Side-chain changes in a minibinder against a flavin reductase like protein

The target is a flavin reductase like domain-containing protein from a Gemmatimonadota bacterium, possibly just one domain of it: MNDAAKQAVLGAFAHGVYALTVKRQGEEHGIAVTWVSQASLDPAMVVVAVDSTSPTIELIRDAHHFAVSVLHDGQRDLAEKLGRSGGGGSQALKGIRTKPAPISGAPLLADALGWVECRVVATLPSGSHTLVLGEVVEAGLGAGG

The starting binder has 63 residues: QLTLFFDYKQEGDILHIYRRRRRKETLVATVRADEDGPVFTYDGARYRLIRRKNGKANAEQIN

A model of the two together, with the target as the first chain:
């Protein structure tokens, strides 16, 4: 297989930048993710690929809910603070303005373009990552939207 | 392993397993709440309950 072509083509996939957040028994976590897609129109669903070593996966499995906030270009520093994976629990959210999601309390990034709150439908290992499939149960626009 | 997410209600030694879709719950299995993770069939595949707490449960596909 042509490794240079593989990297070039996969790198050409357009991805946004998102915050994946969860709250479990008062413990809040947030990480930056880029591999997010809508996965169903009816019911509306999203899929997120999360590094399988991230502690956020087990928190999501326990909470049965998560949230995704859509970041805009002016939030690059915030995304770096969260990191791509292993961004580190509630400390990663320190200093970030958040609001609790309506159902689970998952932290919504108040200044993002918008957010969805999801009920977890399934998780599935995918090599180095775990796919998290969620049904959208609440949604809203942020201050940046 | 594929993991699916269910709701449950426990009555004594019996678990009633539900799949929630669009605010509707459908009873999909009834199993004993014995040790070693109960196994049930759902949608043509078999699942083992891995975790349950507060009416919510996870199950992994087996075989």

The site on the target includes the strand running from R119 to P125, the helical stretch from E58 to A63, and the loop residue H64. Around these lie R24, Q25, D42, P43, E135 and V137. All structures and binding outcomes here are predictions, with no laboratory measurement behind them. Each mutant is compared with the parent, meaning the best design so far. The first parent is the starting binder, which cannot be placed on the target with confidence.

1. L2A is predicted to be deleterious. It trims a loop leucine near the binder's N-terminus to a methyl group. Neither version docks reliably, so there are no contacts to explain the difference. L2 stays.

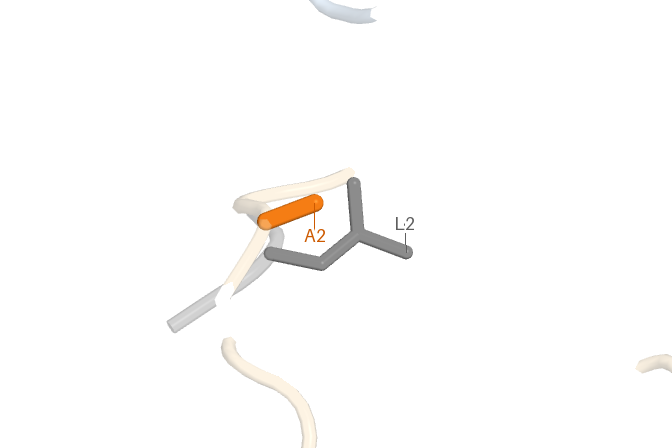
L2A, with the old binder laid onto the new pose and no target residue near enough to draw; in the close-ups, old side chains are gray, new ones orange and target residues blue. Dashes in these pictures mark polar contacts in a single prediction; the discussion ignores those that don't recur across predictions.

2. With Q1W+F5N, predicted binding is weaker. The binder gains an aromatic ring at its terminus and loses one from its first strand. Its placement remains uncertain, and the effects of the two changes cannot be separated. Both are dropped.

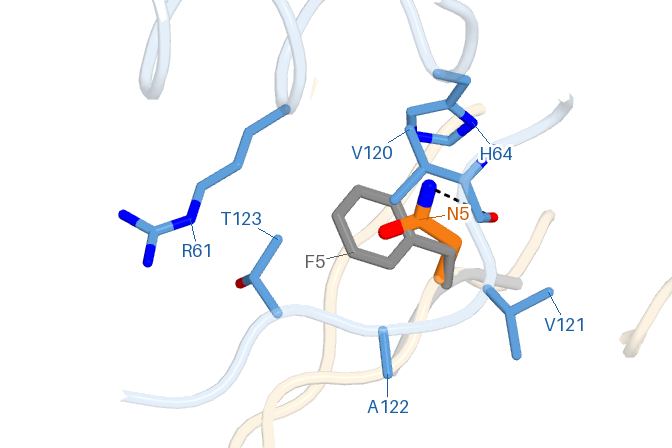
F5N, with target R61, H64 and V120 to T123.

3. T3E raises predicted affinity sharply, and the binder now has a credible pose. E3, in the first strand, forms a salt bridge with target R61, while its backbone hydrogen bonds to the backbone of target T123. Glutamate has the reach and charge to meet an arginine, which may help settle this strand against the target's. This mutant becomes the parent.

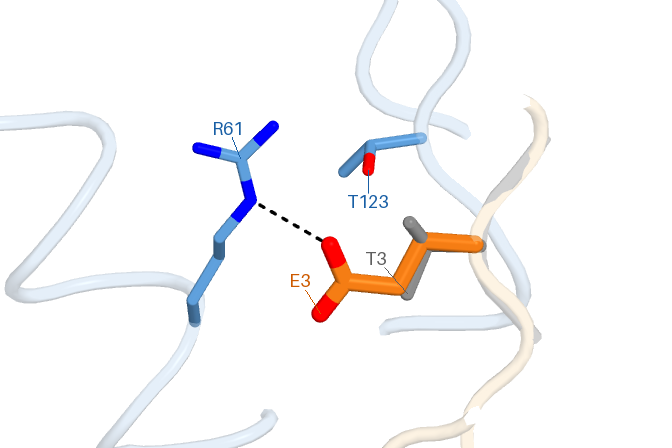
T3E, with target R61 and T123.

4. Predicted affinity falls with K53I+K56Q. Binder K53 only grazes target R24 and Q25, and I53 is just as peripheral, brushing R24 and D62. K56 lies against target A63 and H64, whereas Q56 keeps only H64. Elsewhere E3 gains packing against target R61, but binder R22 leaves target P43 and binder N58 loses a hydrogen bond to R61's backbone. The lost contacts may account for the result, and the parent keeps both lysines.

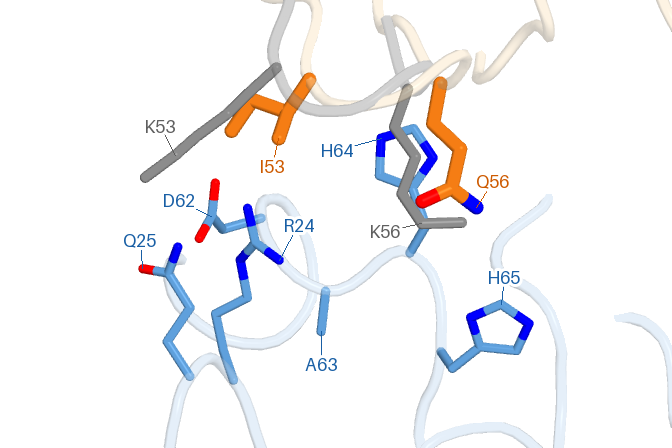
K53I+K56Q, with target R24, Q25 and D62 to H65.

5. F5T+K53N is predicted to be strongly deleterious, and the binder no longer docks reliably. In the parent, F5 nestles among target R61, H64 and V120 to T123, and makes a backbone hydrogen bond with V121. Threonine cannot cover that much surface. Since K53 hardly meets the target, losing the ring is the likelier cause, though the pair does not prove it. The mutant is discarded.

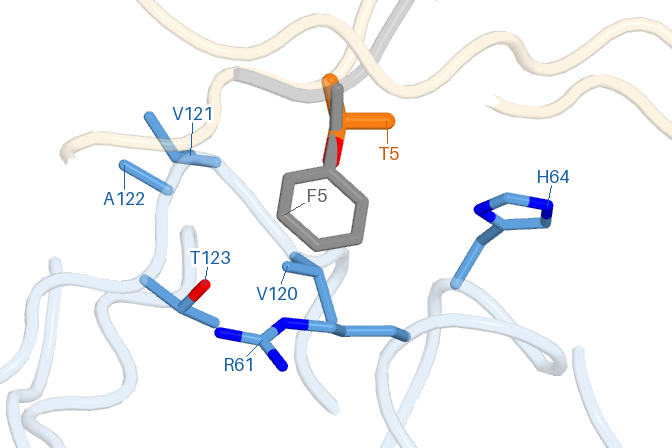
F5T, with target R61, H64 and V120 to T123.

6. The modelled interface deteriorates with L2I. Both leucine and isoleucine rest against target L124, so the contacts offer no clear explanation. Branching closer to the backbone may suit this loop less well. L2 is retained.

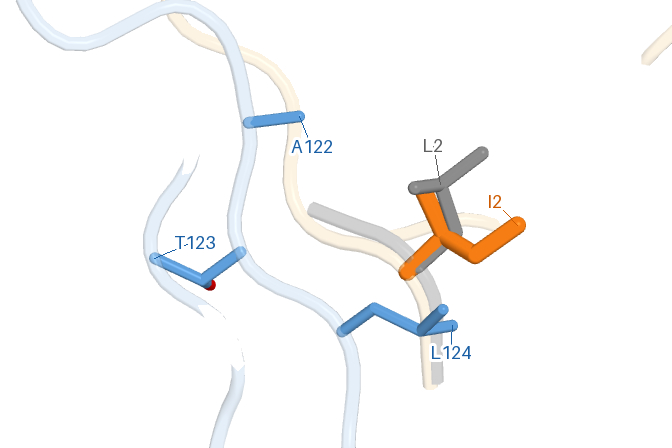
L2I, with target A122, T123 and L124.

7. R20V is predicted to be beneficial. R20, in the binder's second strand, lies against target R119, putting positive charges side by side. Valine keeps the packing and presumably gains by removing the repulsion. Nearby, binder R22 picks up a backbone hydrogen bond to target E135, and binder R23 gains a hydrogen bond to the backbone of target V137 and a salt bridge with E138. Binder R51 gives up its salt bridges with target E58 and D62. V20 is carried forward.

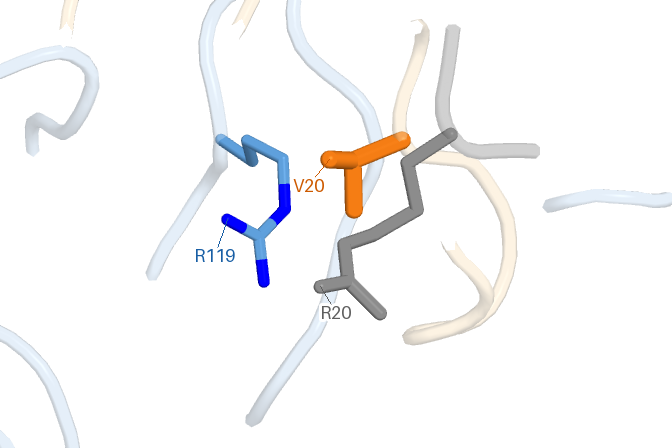
R20V, with target R119.

8. Predicted binding is stronger with K53D+N58T. Where K53 merely brushes target Q25, D53 forms a salt bridge with target R24, although it also sits near the like-charged D62. Binder position 58 touches target R61 and H64 only lightly, before and after. Binder R21 also gains a salt bridge with target E135. The charge reversal is the more obvious explanation, but it is not tested alone. Both changes enter the parent.

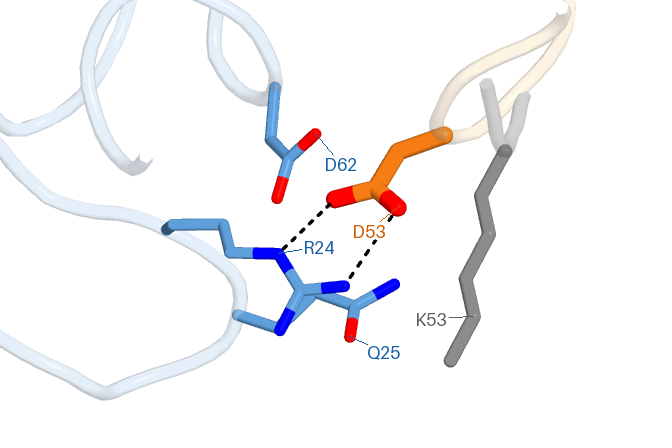
K53D, with target R24, Q25 and D62.

9. F5I+K56N makes predicted affinity fall steeply. I5 still touches target H64, V120 and V121 and makes a backbone hydrogen bond with V121, but it misses R61, A122 and T123, which the phenyl ring reaches. N56 keeps H64 and trades target A63 for a hydrogen bond to the backbone of D62. Binder D7 gains a hydrogen bond to H64, while E3 loses one to T123. Hydrophobicity alone may be insufficient at position 5, although N56 could share the blame. The parent is unchanged.

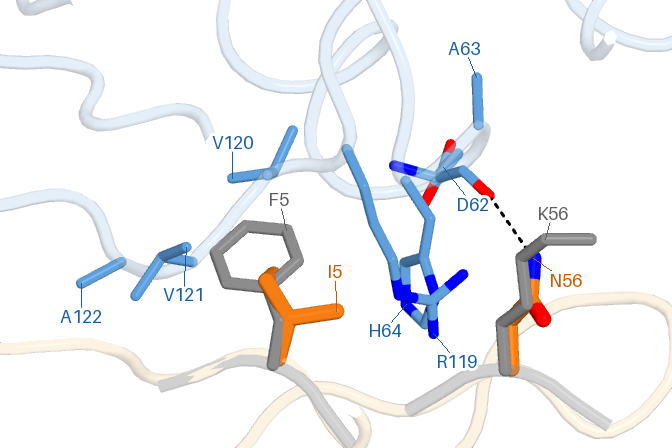
F5I+K56N, with target D62 to H64 and R119 to A122.

10. With R52M, the modelled interface deteriorates. R52, in the binder's fifth strand, forms salt bridges with target E58 and D62 and lies against R61 and D62. Methionine is long but uncharged, and makes no lasting contact. The E3 hydrogen bond to target T123 and the R21 salt bridge with target E135 also disappear. Pairing with the helix's acids seems to be worth the cost of placing an arginine near R61, and R52 stays.

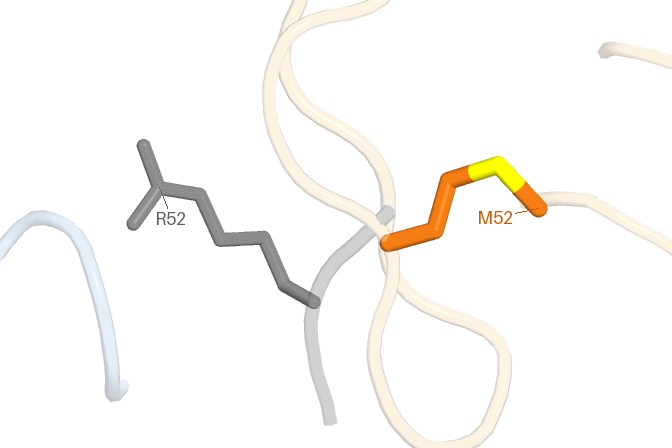
R52M, with the old binder laid onto the new pose and no target residue near enough to draw.

11. V20I+T58N is predicted to be deleterious. I20 rests on target R119 much as valine does. The restored N58 hydrogen bonds to target H64 and the backbone of R61, where T58 makes only glancing contact. However, the salt bridges from binder R21 to target E135 and binder D53 to target R24 are lost, as is R52's packing against R61. Local hydrogen bonds apparently do not make up for these wider losses. V20 and T58 remain.

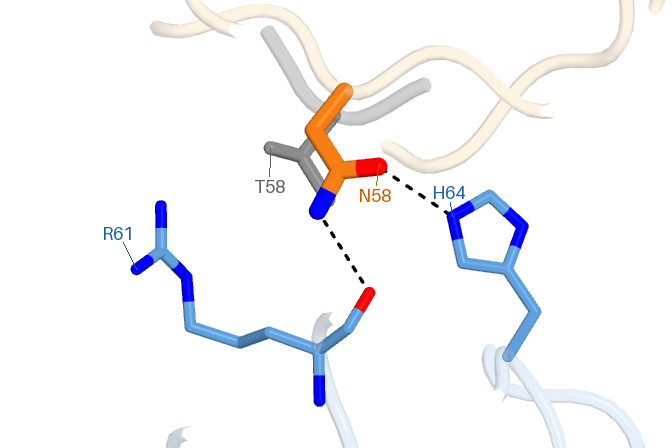
T58N, with target R61 and H64.

12. Predicted binding is far weaker with F5M+K56R, and no dependable pose remains. Methionine is hydrophobic but lacks F5's flat, rigid face. Arginine keeps K56's charge but brings a bulkier tip to the spot beside target A63 and H64. Either could upset the fit, and neither is kept.

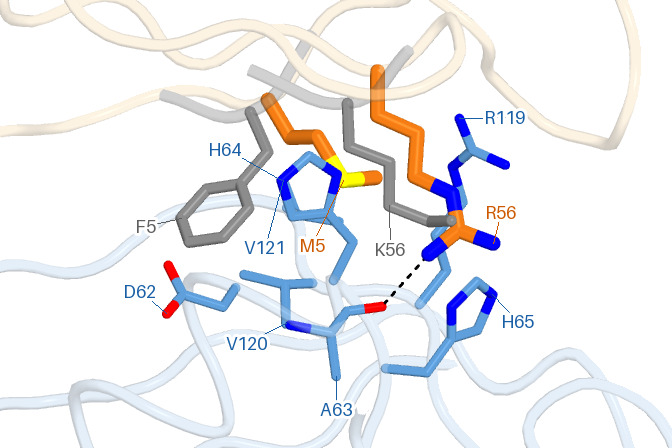
F5M+K56R, with target D62 to H65 and R119 to V121.

13. The modelled interface deteriorates badly with R52A+N54D. A52 loses all of arginine's contacts with the target helix, although binder R51 takes over the salt bridges to E58 and D62. In the adjoining binder loop, N54 skims target Q25, whereas D54 pairs with target R24. Binder K56 now sits near the like-charged R24, the R21 salt bridge with target E135 breaks, and binder A57 loses its backbone hydrogen bond to target H64. The new charge pairs may come at the price of a shifted fit. The mutant is set aside.

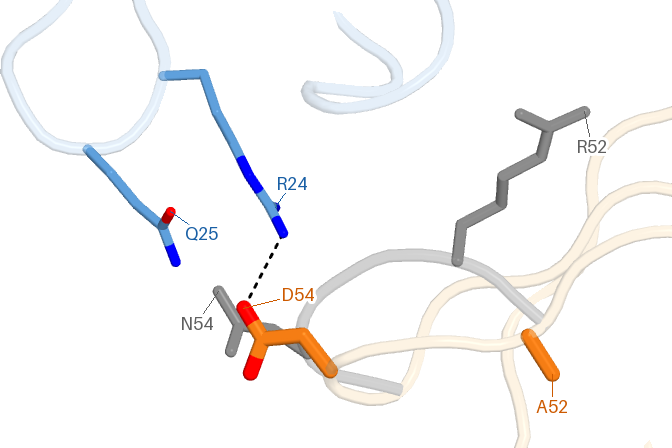
R52A+N54D, with the old binder laid onto the new pose and target R24 and Q25 drawn.

14. A57V causes a large drop in predicted affinity and leaves the binder's placement uncertain. A57, in the sixth strand, hydrogen bonds to target H64 through its backbone. Valine has the same backbone groups, so the likely problem is its branched bulk, which could crowd the interface or the binder's own fold. Alanine is kept.

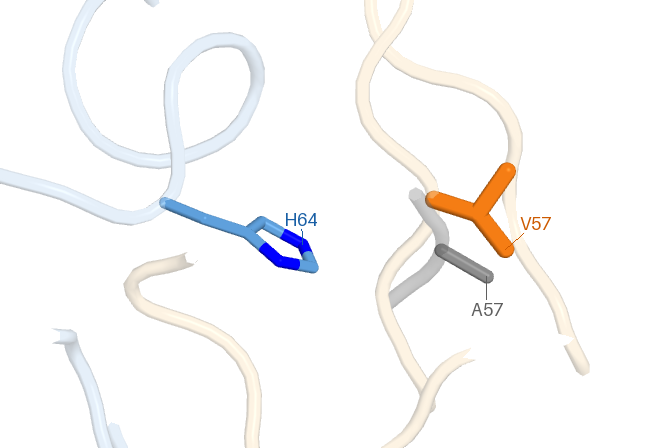
A57V, with the mutant laid onto the parent's pose and target H64 drawn.

15. R19T is predicted to weaken binding. From the binder's second strand, R19 reaches across to hydrogen bond with the backbone of target V121. Threonine is probably too short for this and has no persistent contact. Binder L4 also loses its packing on target A122, and R21 its salt bridge with target E135. R19 stays.

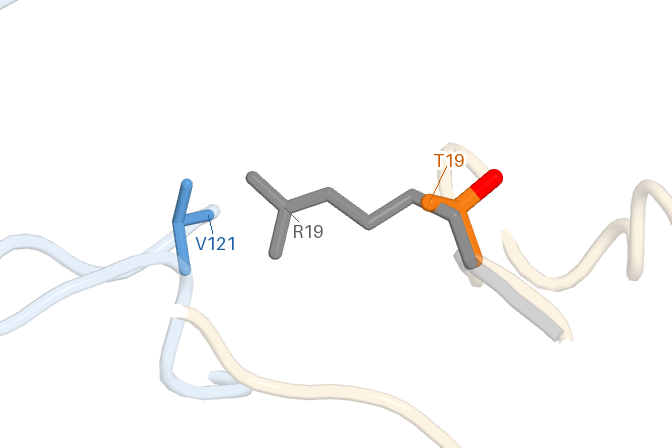
R19T, with target V121.

16. Predicted affinity falls with E3T, a return to the starting residue. T3 preserves the backbone hydrogen bond with target T123, but loses glutamate's additional hydrogen bond to T123 and its salt bridge and packing with target R61. This parent can dock without E3, yet the side chain appears to contribute beyond the backbone pairing. E3 is retained.

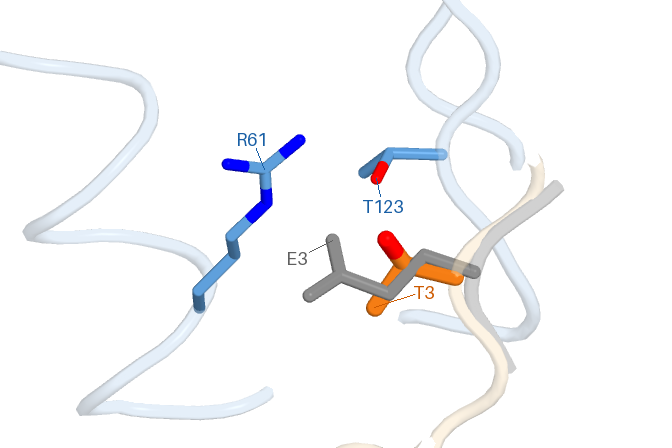
E3T, with target R61 and T123.

17. With R23Q+D43E, the modelled interface improves. In a binder loop, R23 hydrogen bonds to the backbone of target V137 and pairs with E138, whereas Q23 simply packs against V137. Binder position 43 has no stable target contact with either acid. Binder R21 gains packing against target E135, and D53 is no longer close to target D62. These adjustments may outweigh the lost salt bridge, but neither change can be credited separately. Both are kept.

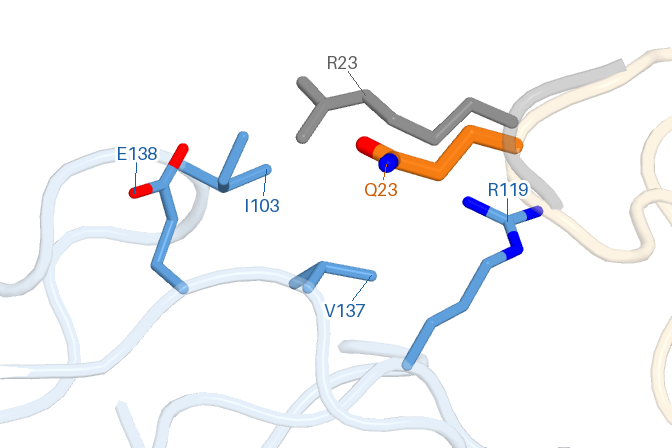
R23Q, with target I103, R119, V137 and E138.

The best design is mutant 17, which carries T3E+R20V+R23Q+D43E+K53D+N58T and has a confident pose and far stronger predicted binding than the start: QLELFFDYKQEGDILHIYRVRRQKETLVATVRADEDGPVFTYEGARYRLIRRDNGKATAEQIN

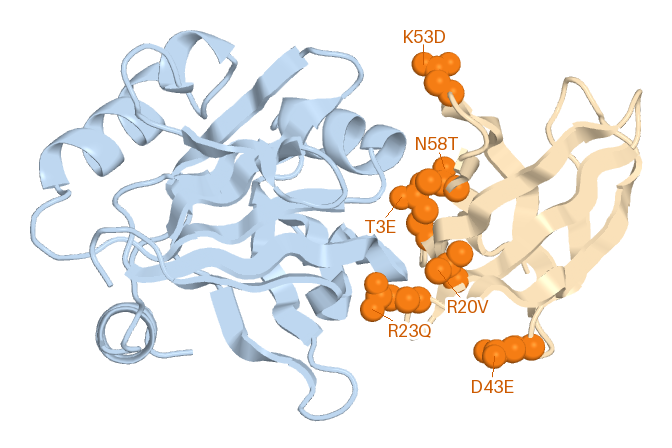
The whole final complex, with the target pale blue, the binder pale orange and side chains that differ from the start shown as orange spheres.

The predictions favor a binder whose first strand pairs with the target backbone at V121 and T123. Position 3 does best with glutamate, reaching target R61. Position 5 appears to want a broad aromatic ring between the target's helix and strand: every replacement for F5 fares worse, though always alongside another change. Leucine is preferred at position 2, as is arginine at 19, which reaches the backbone of target V121.

Around that core, the models favor matching local charge. Binder R52 pairs with target E58 and D62, and binder D53 with target R24. In the final model, binder D7, R21 and R22 also pair with target R119, E135 and D42 respectively, though none is varied here. Position 20 does better with neutral valine than with arginine against target R119. Near target H64, the preference is for a small residue at 57 and, less certainly, lysine at 56.

The predictions argue against giving up the ring at 5, adding branched bulk at 57, or removing the charge at 3 or 52. They also caution against judging a change by one new hydrogen bond or salt bridge, since several mutants gain one while the interface as a whole gets worse.